# Fitting a nanobody to a STAS domain

An arginine stands out from a helix of the target, a STAS domain-containing protein from Pseudomonadota, placing a positive charge beside a patch of leucines. This is the surface our nanobody faces. All structures and binding effects described here are computed predictions rather than measurements.

Target sequence: MIEREGNLLYVSGALTMETVAALRDLDVSVDETSALVIDLAKVETVDSAAVGLLLAWLRQAQERGMTLSYTNLPSNLVSLAQMYGVAELLPV

Starting nanobody: QLQLVESGGGLVQAGGSMRLSCAASGTDIFGIMGWHRQAPGKQRELVAKIFGERTSYDDSVKGRFTISRDNTKNTVYLQMNSLKVEDTAVYYCAAISLEDFDHTYWGQGTQVTVSS

Predicted starting complex, target first:
Amino acid sequence: MIEREGNLLYVSGALTMETVAALRDLDVSVDETSALVIDLAKVETVDSAAVGLLLAWLRQAQERGMTLSYTNLPSNLVSLAQMYGVAELLPV
Amino acid sequence: QLQLVESGGGLVQAGGSMRLSCAASGTDIFGIMGWHRQAPGKQRELVAKIFGERTSYDDSVKGRFTISRDNTKNTVYLQMNSLKVEDTAVYYCAAISLEDFDHTYWGQGTQVTVSS
Repeated sequence: MIEREGNLLYVSGALTMETVAALRDLDVSVDETSALVIDLAKVETVDSAAVGLLLAWLRQAQERGMTLSYTNLPSNLVSLAQMYGVAELLPV
Repeated sequence: QLQLVESGGGLVQAGGSMRLSCAASGTDIFGIMGWHRQAPGKQRELVAKIFGERTSYDDSVKGRFTISRDNTKNTVYLQMNSLKVEDTAVYYCAAISLEDFDHTYWGQGTQVTVSS
């Protein structure tokens, strides 16, 4: 589930193979100067699809000329990103 | 069918520069691309990764090597400056789709030889 508050997106619940399809399209922007912060503090369950979703959202933001960052990554998500060798590619 | 083709390798003197290219064909859905290298008698090791505008480098090449990407040509480059004899290796292009992190696609490799 995603709740928006201006340029802040609050993500909660599960980010798994079963849930990410509904979340794939990043459906927020502020006009031509957009900077988006995605807060992951309330994400509870993750699998490899979560890492893929974060990278897909980063690609979408870059295609739109937006600045994207992630904050409050839960430790299980950080561990997965490290295991796949992509943690350094995430804008934290 | 996905194919990765490296080019640009060869012989170079220490302190010199060289640019490797990796052309991807068969699909344009690549997420993460990168370069690995394998020196004789050693295991293949990561050199650099790129995703969009974000990059990551092995400590041994930071400040000397630059990975870049040309999306219009579906090509990734590795610019190697201040080359050292220990950079001698076969360099491999690698790609990982965002949908399957367990599978890495590899090119055939290009030899880089740095002479002193």

That arginine is target R59. Numbering runs sequentially along each chain, not by an antibody scheme. Each mutant is built on and compared with the working design, the best so far.

## E99L

Problem: Binder E99, in the CDR3 loop, forms a salt bridge with target R24. What happens when leucine replaces it?

Solution: The mutant ranks lower and is dropped. It has no reliable pose, but leucine cannot pair with a charge, so the missing bridge is a likely cause.

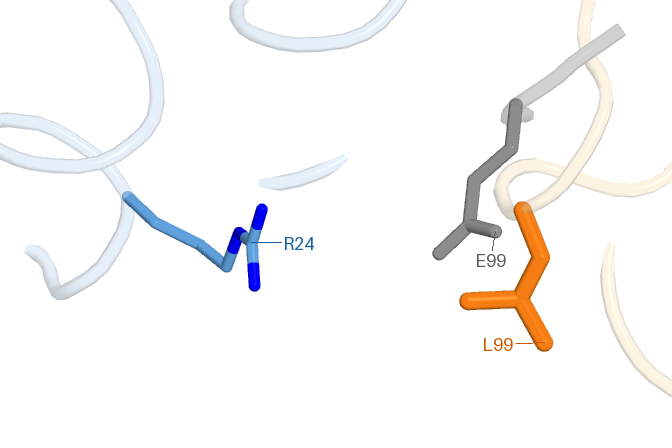
E99L near target R24, with the old side chain gray, the new one orange and target residues blue. These views use one predicted model apiece and draw its polar contacts as dashes; some don't hold up in repeat predictions, and the text doesn't count them.

## G31A+F101P

Problem: Binder G31 in CDR1 grazes target R59, while F101 in CDR3 rests on target V51, G52, L55 and Y84. How do alanine and proline fare?

Solution: The pair is predicted to impair binding and is discarded. Its placement is uncertain. Proline probably covers less of this hydrophobic patch and constrains the loop, though alanine may contribute too.

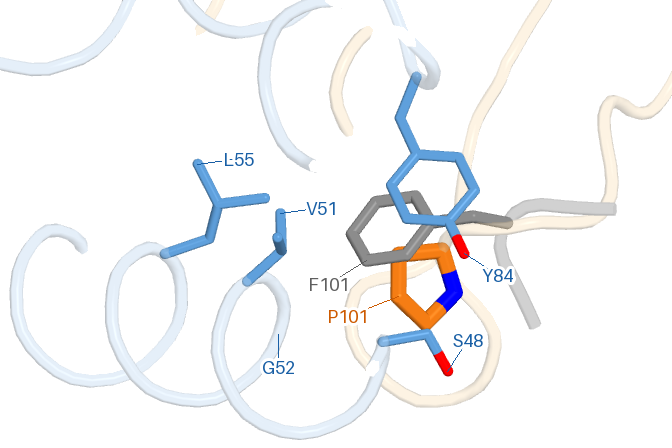
F101P with target S48, V51, G52, L55 and Y84.

## F51M

Problem: In CDR2, binder F51 lies against target L55, L58 and R59. What does methionine do in its place?

Solution: It is predicted to weaken binding, so F51 stays. No dependable pose emerges. A flexible chain may cover the leucines less well than a flat ring.

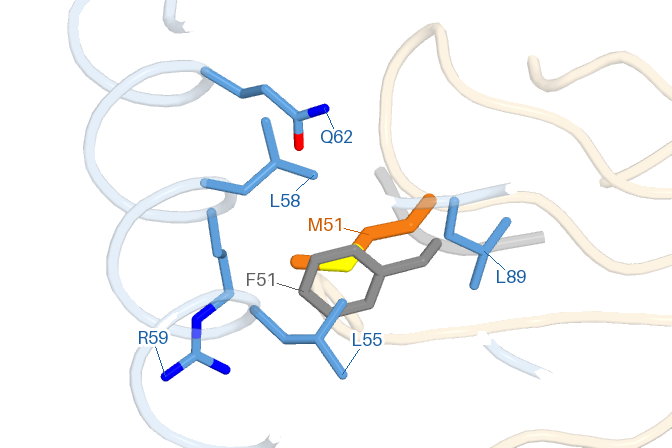
F51M with target L55, L58, R59, Q62 and L89.

## L98Y

Problem: Binder L98 in CDR3 touches target L55 and A56. How does the larger tyrosine compare?

Solution: It ranks lower and is set aside. Its contacts cannot be assigned with confidence, but a rigid ring may be too bulky this close to the helix.

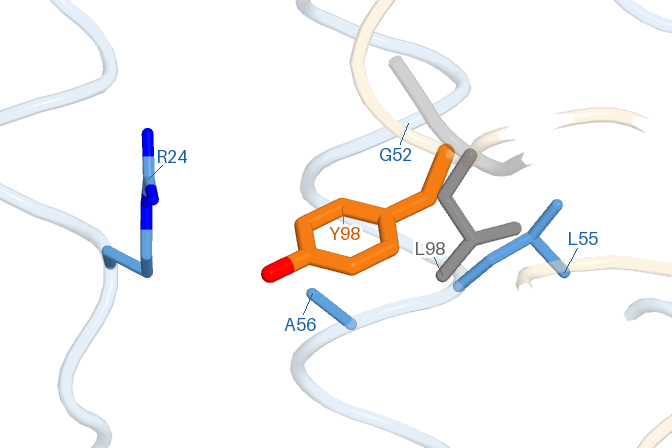
L98Y with target R24, G52, L55 and A56.

## K49S+R54K

Problem: Two CDR2 residues hydrogen-bond to the target backbone: K49 to target G85, and R54 to target L89 and L90. R54 also leans on target L89 and P91. What follows from shortening both?

Solution: The mutant ranks far lower and is rejected. Its pose is unresolved. Shorter side chains might fall short of the backbone, although neither substitution is tested alone.

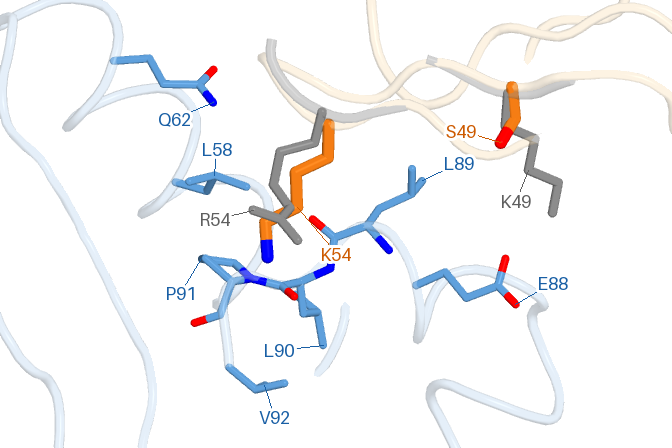
K49S+R54K laid onto the working design's pose, near target E88, L89, L90 and P91.

## S56N

Problem: Binder S56 in CDR2 hydrogen-bonds to target E88. Does asparagine change anything?

Solution: Predicted binding is about the same, and S56 stays. N56 rests against target E88 without the hydrogen bond, and binder K49 gains contact with target L89. These changes may cancel out.

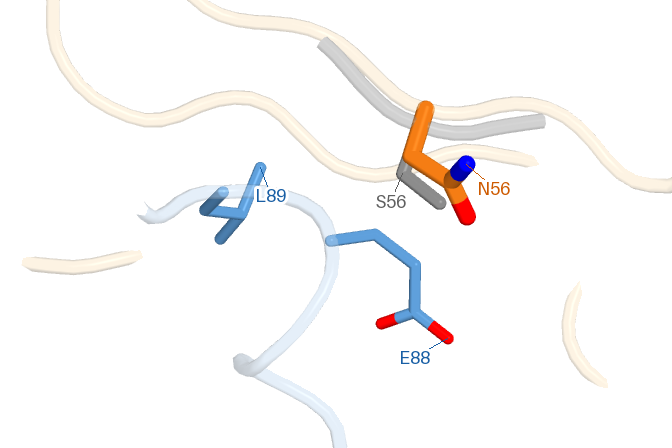
S56N with target E88 and L89.

## K49H+E53Q

Problem: Binder K49 reaches the backbone of target G85, and E53, also in CDR2, brushes target Q62. What do histidine and glutamine bring?

Solution: Together they are predicted to weaken binding, and neither is kept. No trustworthy pose results. Both mutants lacking K49 suggest that its long, charged chain matters, but each carries a second substitution.

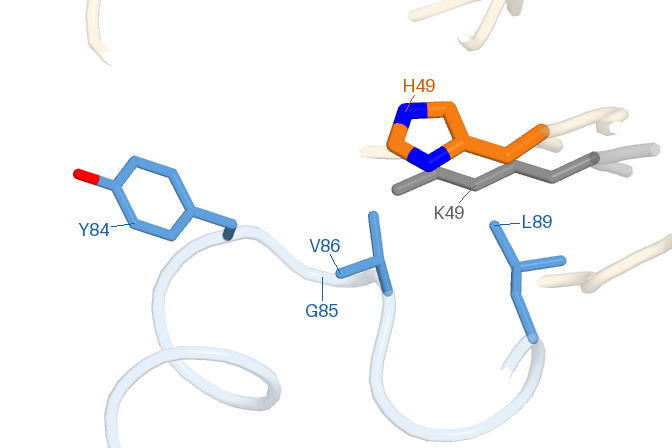
K49H with target Y84, G85, V86 and L89.

## G52D+L98M

Problem: Binder G52 in CDR2 scarcely meets target Q62, and binder L98 sits on target L55 and A56. What happens with aspartate and methionine?

Solution: The pair is predicted to improve binding and becomes the working design. D52 forms a salt bridge with target R59, M98 stays on target L55, and binder R54 loses its hydrogen bond to target L89. The charge pair is a plausible benefit, but its effect is not isolated.

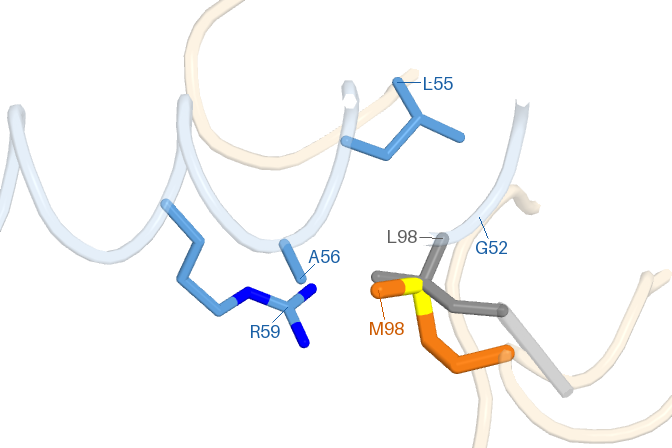
L98M with target G52, L55, A56 and R59.

## R54W

Problem: Binder R54 now lies along target L58, L89 and P91. How does tryptophan suit these nonpolar neighbours?

Solution: The mutant ranks lower, so R54 remains. Of those target residues, W54 touches only L89. Binder F51 trades target L58 for L89, and binder I32 loses target L89. The broad ring seems to disturb packing that slender arginine allows.

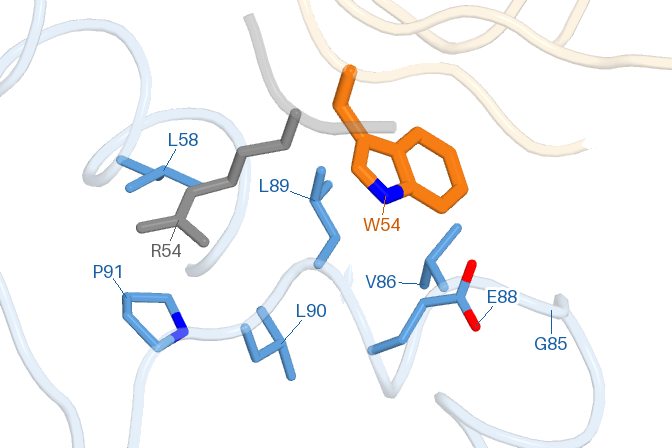
R54W with target L58, E88, L89, L90 and P91.

## F51Y+D102K

Problem: Binder F51 covers target L55, L58 and R59, while D102 in CDR3 lightly touches target Y84. What comes of adding a hydroxyl to one and reversing the other's charge?

Solution: The combination is predicted to impair binding and is dropped. Y51 keeps its packing and hydrogen-bonds to the backbone of target L55, binder R54 bonds to target L89 and L90 again, and K102 remains marginal. These contacts do not explain the decline. Burying a hydroxyl or reversing the charge may carry a cost.

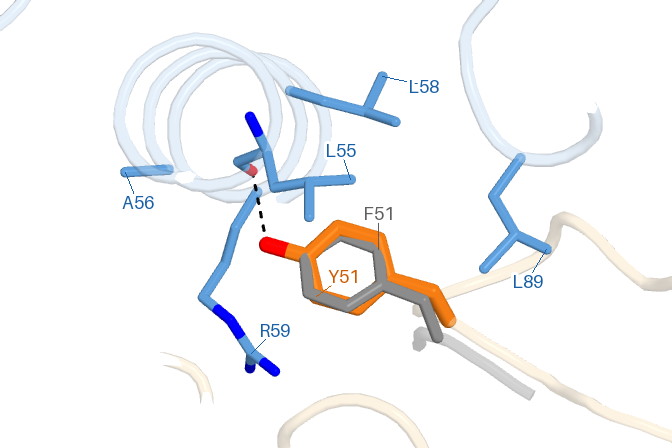
F51Y with target L55, A56, L58, R59 and L89.

## D52G+F101M

Problem: Binder D52 pairs with target R59, and binder F101 covers target V51, G52, L55 and Y84. What if glycine returns and methionine replaces the ring?

Solution: The ranking is essentially unchanged, and the working design stands. The salt bridge and the contact with target V51 disappear, while binder R54 regains backbone hydrogen bonds to target L89 and L90, perhaps in compensation. Neither the bridge nor the ring appears indispensable.

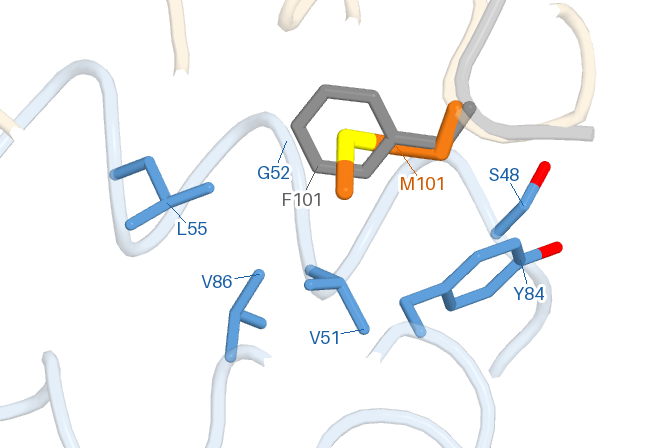
F101M with target S48, V51, G52, L55, Y84 and V86.

## R54Y+M98E

Problem: Binder R54 contacts target L58, L89 and P91, and binder M98 contacts target L55. How do tyrosine and glutamate compare?

Solution: They are predicted to weaken binding greatly and are discarded. The mutant cannot be placed reliably. A charge against leucine is probably costly, and tyrosine may share tryptophan's difficulty at position 54.

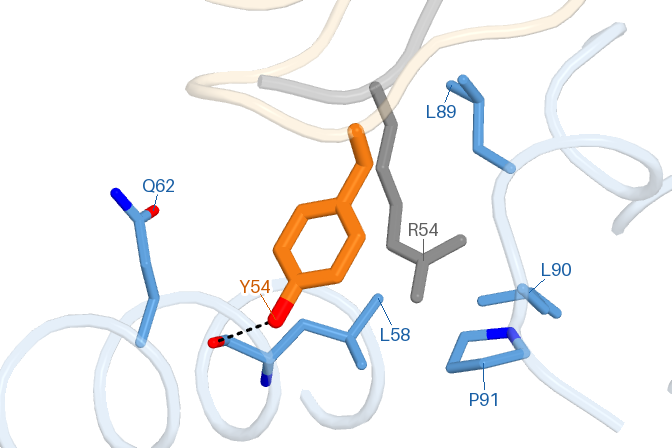
R54Y with target L58, Q62, L89, L90 and P91.

## S56Y

Problem: Binder S56 now rests against target E88. What does a large aromatic side chain do here?

Solution: Tyrosine is predicted to strengthen binding and joins the working design. Y56 keeps the contact with target E88, and binder K49 now touches that residue too. The ring may offer the glutamate a broader surface than serine or asparagine can.

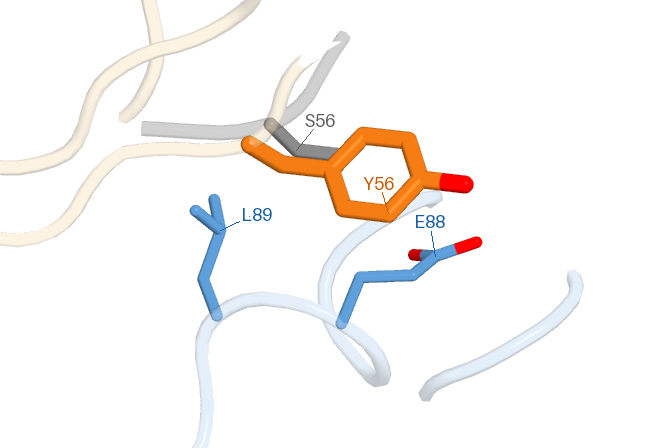
S56Y with target E88 and L89.

## I29S+F30L

Problem: In CDR1, binder I29 has no consistent target contact, and F30 only skims target R59. What is the effect of making both smaller?

Solution: The mutant ranks higher, and both substitutions carry forward. The backbone of L30 hydrogen-bonds to target R59. Smaller side chains may let the loop settle closer, though either substitution could be responsible.

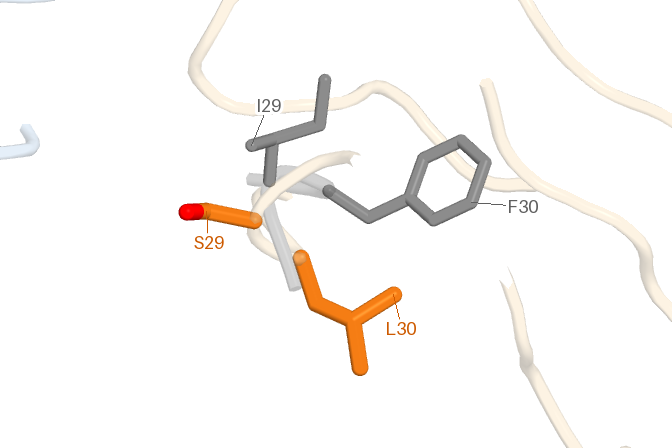
I29S+F30L, with no target residue near enough to be drawn.

## L30E+I32F

Problem: Binder L30 meets target R59 through its backbone, and I32 in CDR1 nestles against target L55, V86 and L89. What follows from an acid at one position and a ring at the other?

Solution: The pair is predicted to impair binding severely and is rejected. E30 keeps the backbone bond and binder G31 adds another to target R59, but no new salt bridge appears. F32 loses target L55. An unpaired charge or an ill-fitting ring could be at fault, but the contacts hardly explain so large a drop.

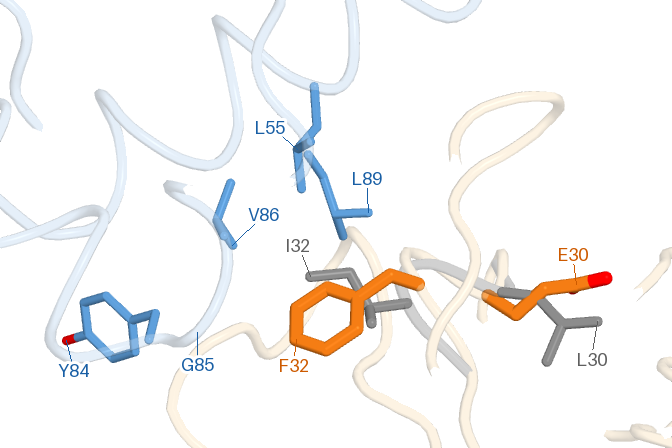
L30E+I32F with target L55, Y84, G85, V86 and L89.

## R54S+Y56F

Problem: Binder R54 lies on target L89 and P91, and binder Y56 on target E88. What happens when both are trimmed?

Solution: The mutant ranks lower and is not kept. S54 touches target L89 and hydrogen-bonds to its backbone but misses target P91, while F56 still meets target E88. The shorter reach, the missing tyrosine hydroxyl or both may matter.

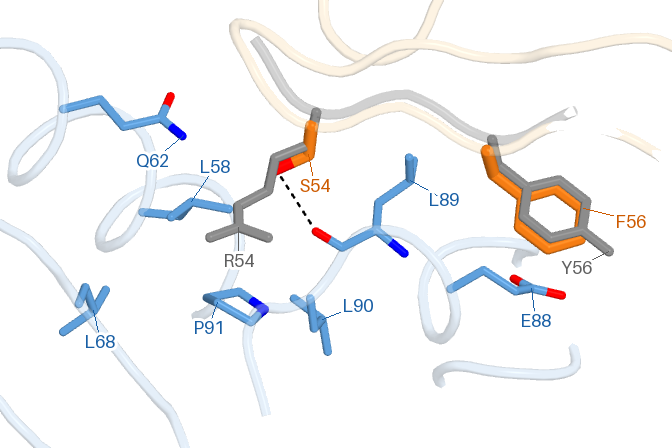
R54S+Y56F with target E88, L89, L90 and P91.

## I96S

Problem: Binder I96 in CDR3 makes only glancing contact with target Y84. Does serine make a difference?

Solution: It is predicted to improve binding and is adopted. S96 has no lasting target contact, but other residues adjust. Binder S29 hydrogen-bonds to target R59, binder F101 reaches target S48, and binder D102 trades a hydrogen bond with target Y84 for packing. Binder I32 loses target L55. The benefit is probably indirect, with less bulk letting the loops reseat.

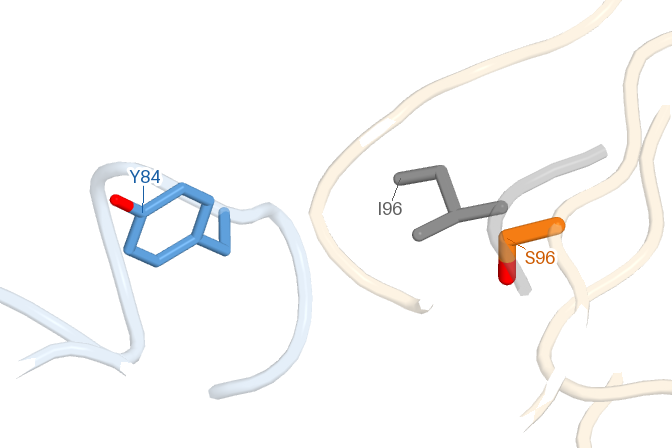
I96S with target Y84.

## What this target wants from a binder

The best design overall carries I29S+F30L+G52D+S56Y+I96S+L98M. It ranks far higher than the start, and its interface is predicted with confidence.

Final nanobody: QLQLVESGGGLVQAGGSMRLSCAASGTDSLGIMGWHRQAPGKQRELVAKIFDERTYYDDSVKGRFTISRDNTKNTVYLQMNSLKVEDTAVYYCAASSMEDFDHTYWGQGTQVTVSS

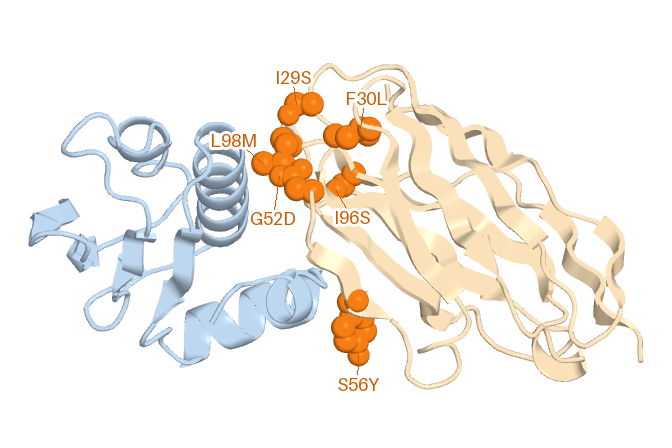
The final complex, with the target pale blue, the binder pale orange and side chains that differ from the start as orange spheres.

The predictions favor a nonpolar core around target L55, made of phenylalanine at binder position 51, a flexible hydrophobic chain at 98 and a sizeable one at 101, where methionine may also serve. Binder I32 extends this core over target V86 and L89.

At the rim, they favor polar partners for target R59, supplied by binder S29, D52 and the backbone of L30. Long, basic side chains suit the other edge: binder K49 bonds to the backbone of target G85 and pairs with target E88, while binder R54 lies over target L89 and P91. Tyrosine is preferred at binder position 56, serine over isoleucine at 96, and glutamate over leucine at 99.

They argue against methionine at binder position 51, tryptophan at 54 and tyrosine at 98. Less certainly, because the substitutions come in pairs, they also discourage proline at 101, a charge at 98, replacing K49, and combining an acid at 30 with a ring at 32. Extra hydrogen bonds alone do not ensure better predicted binding.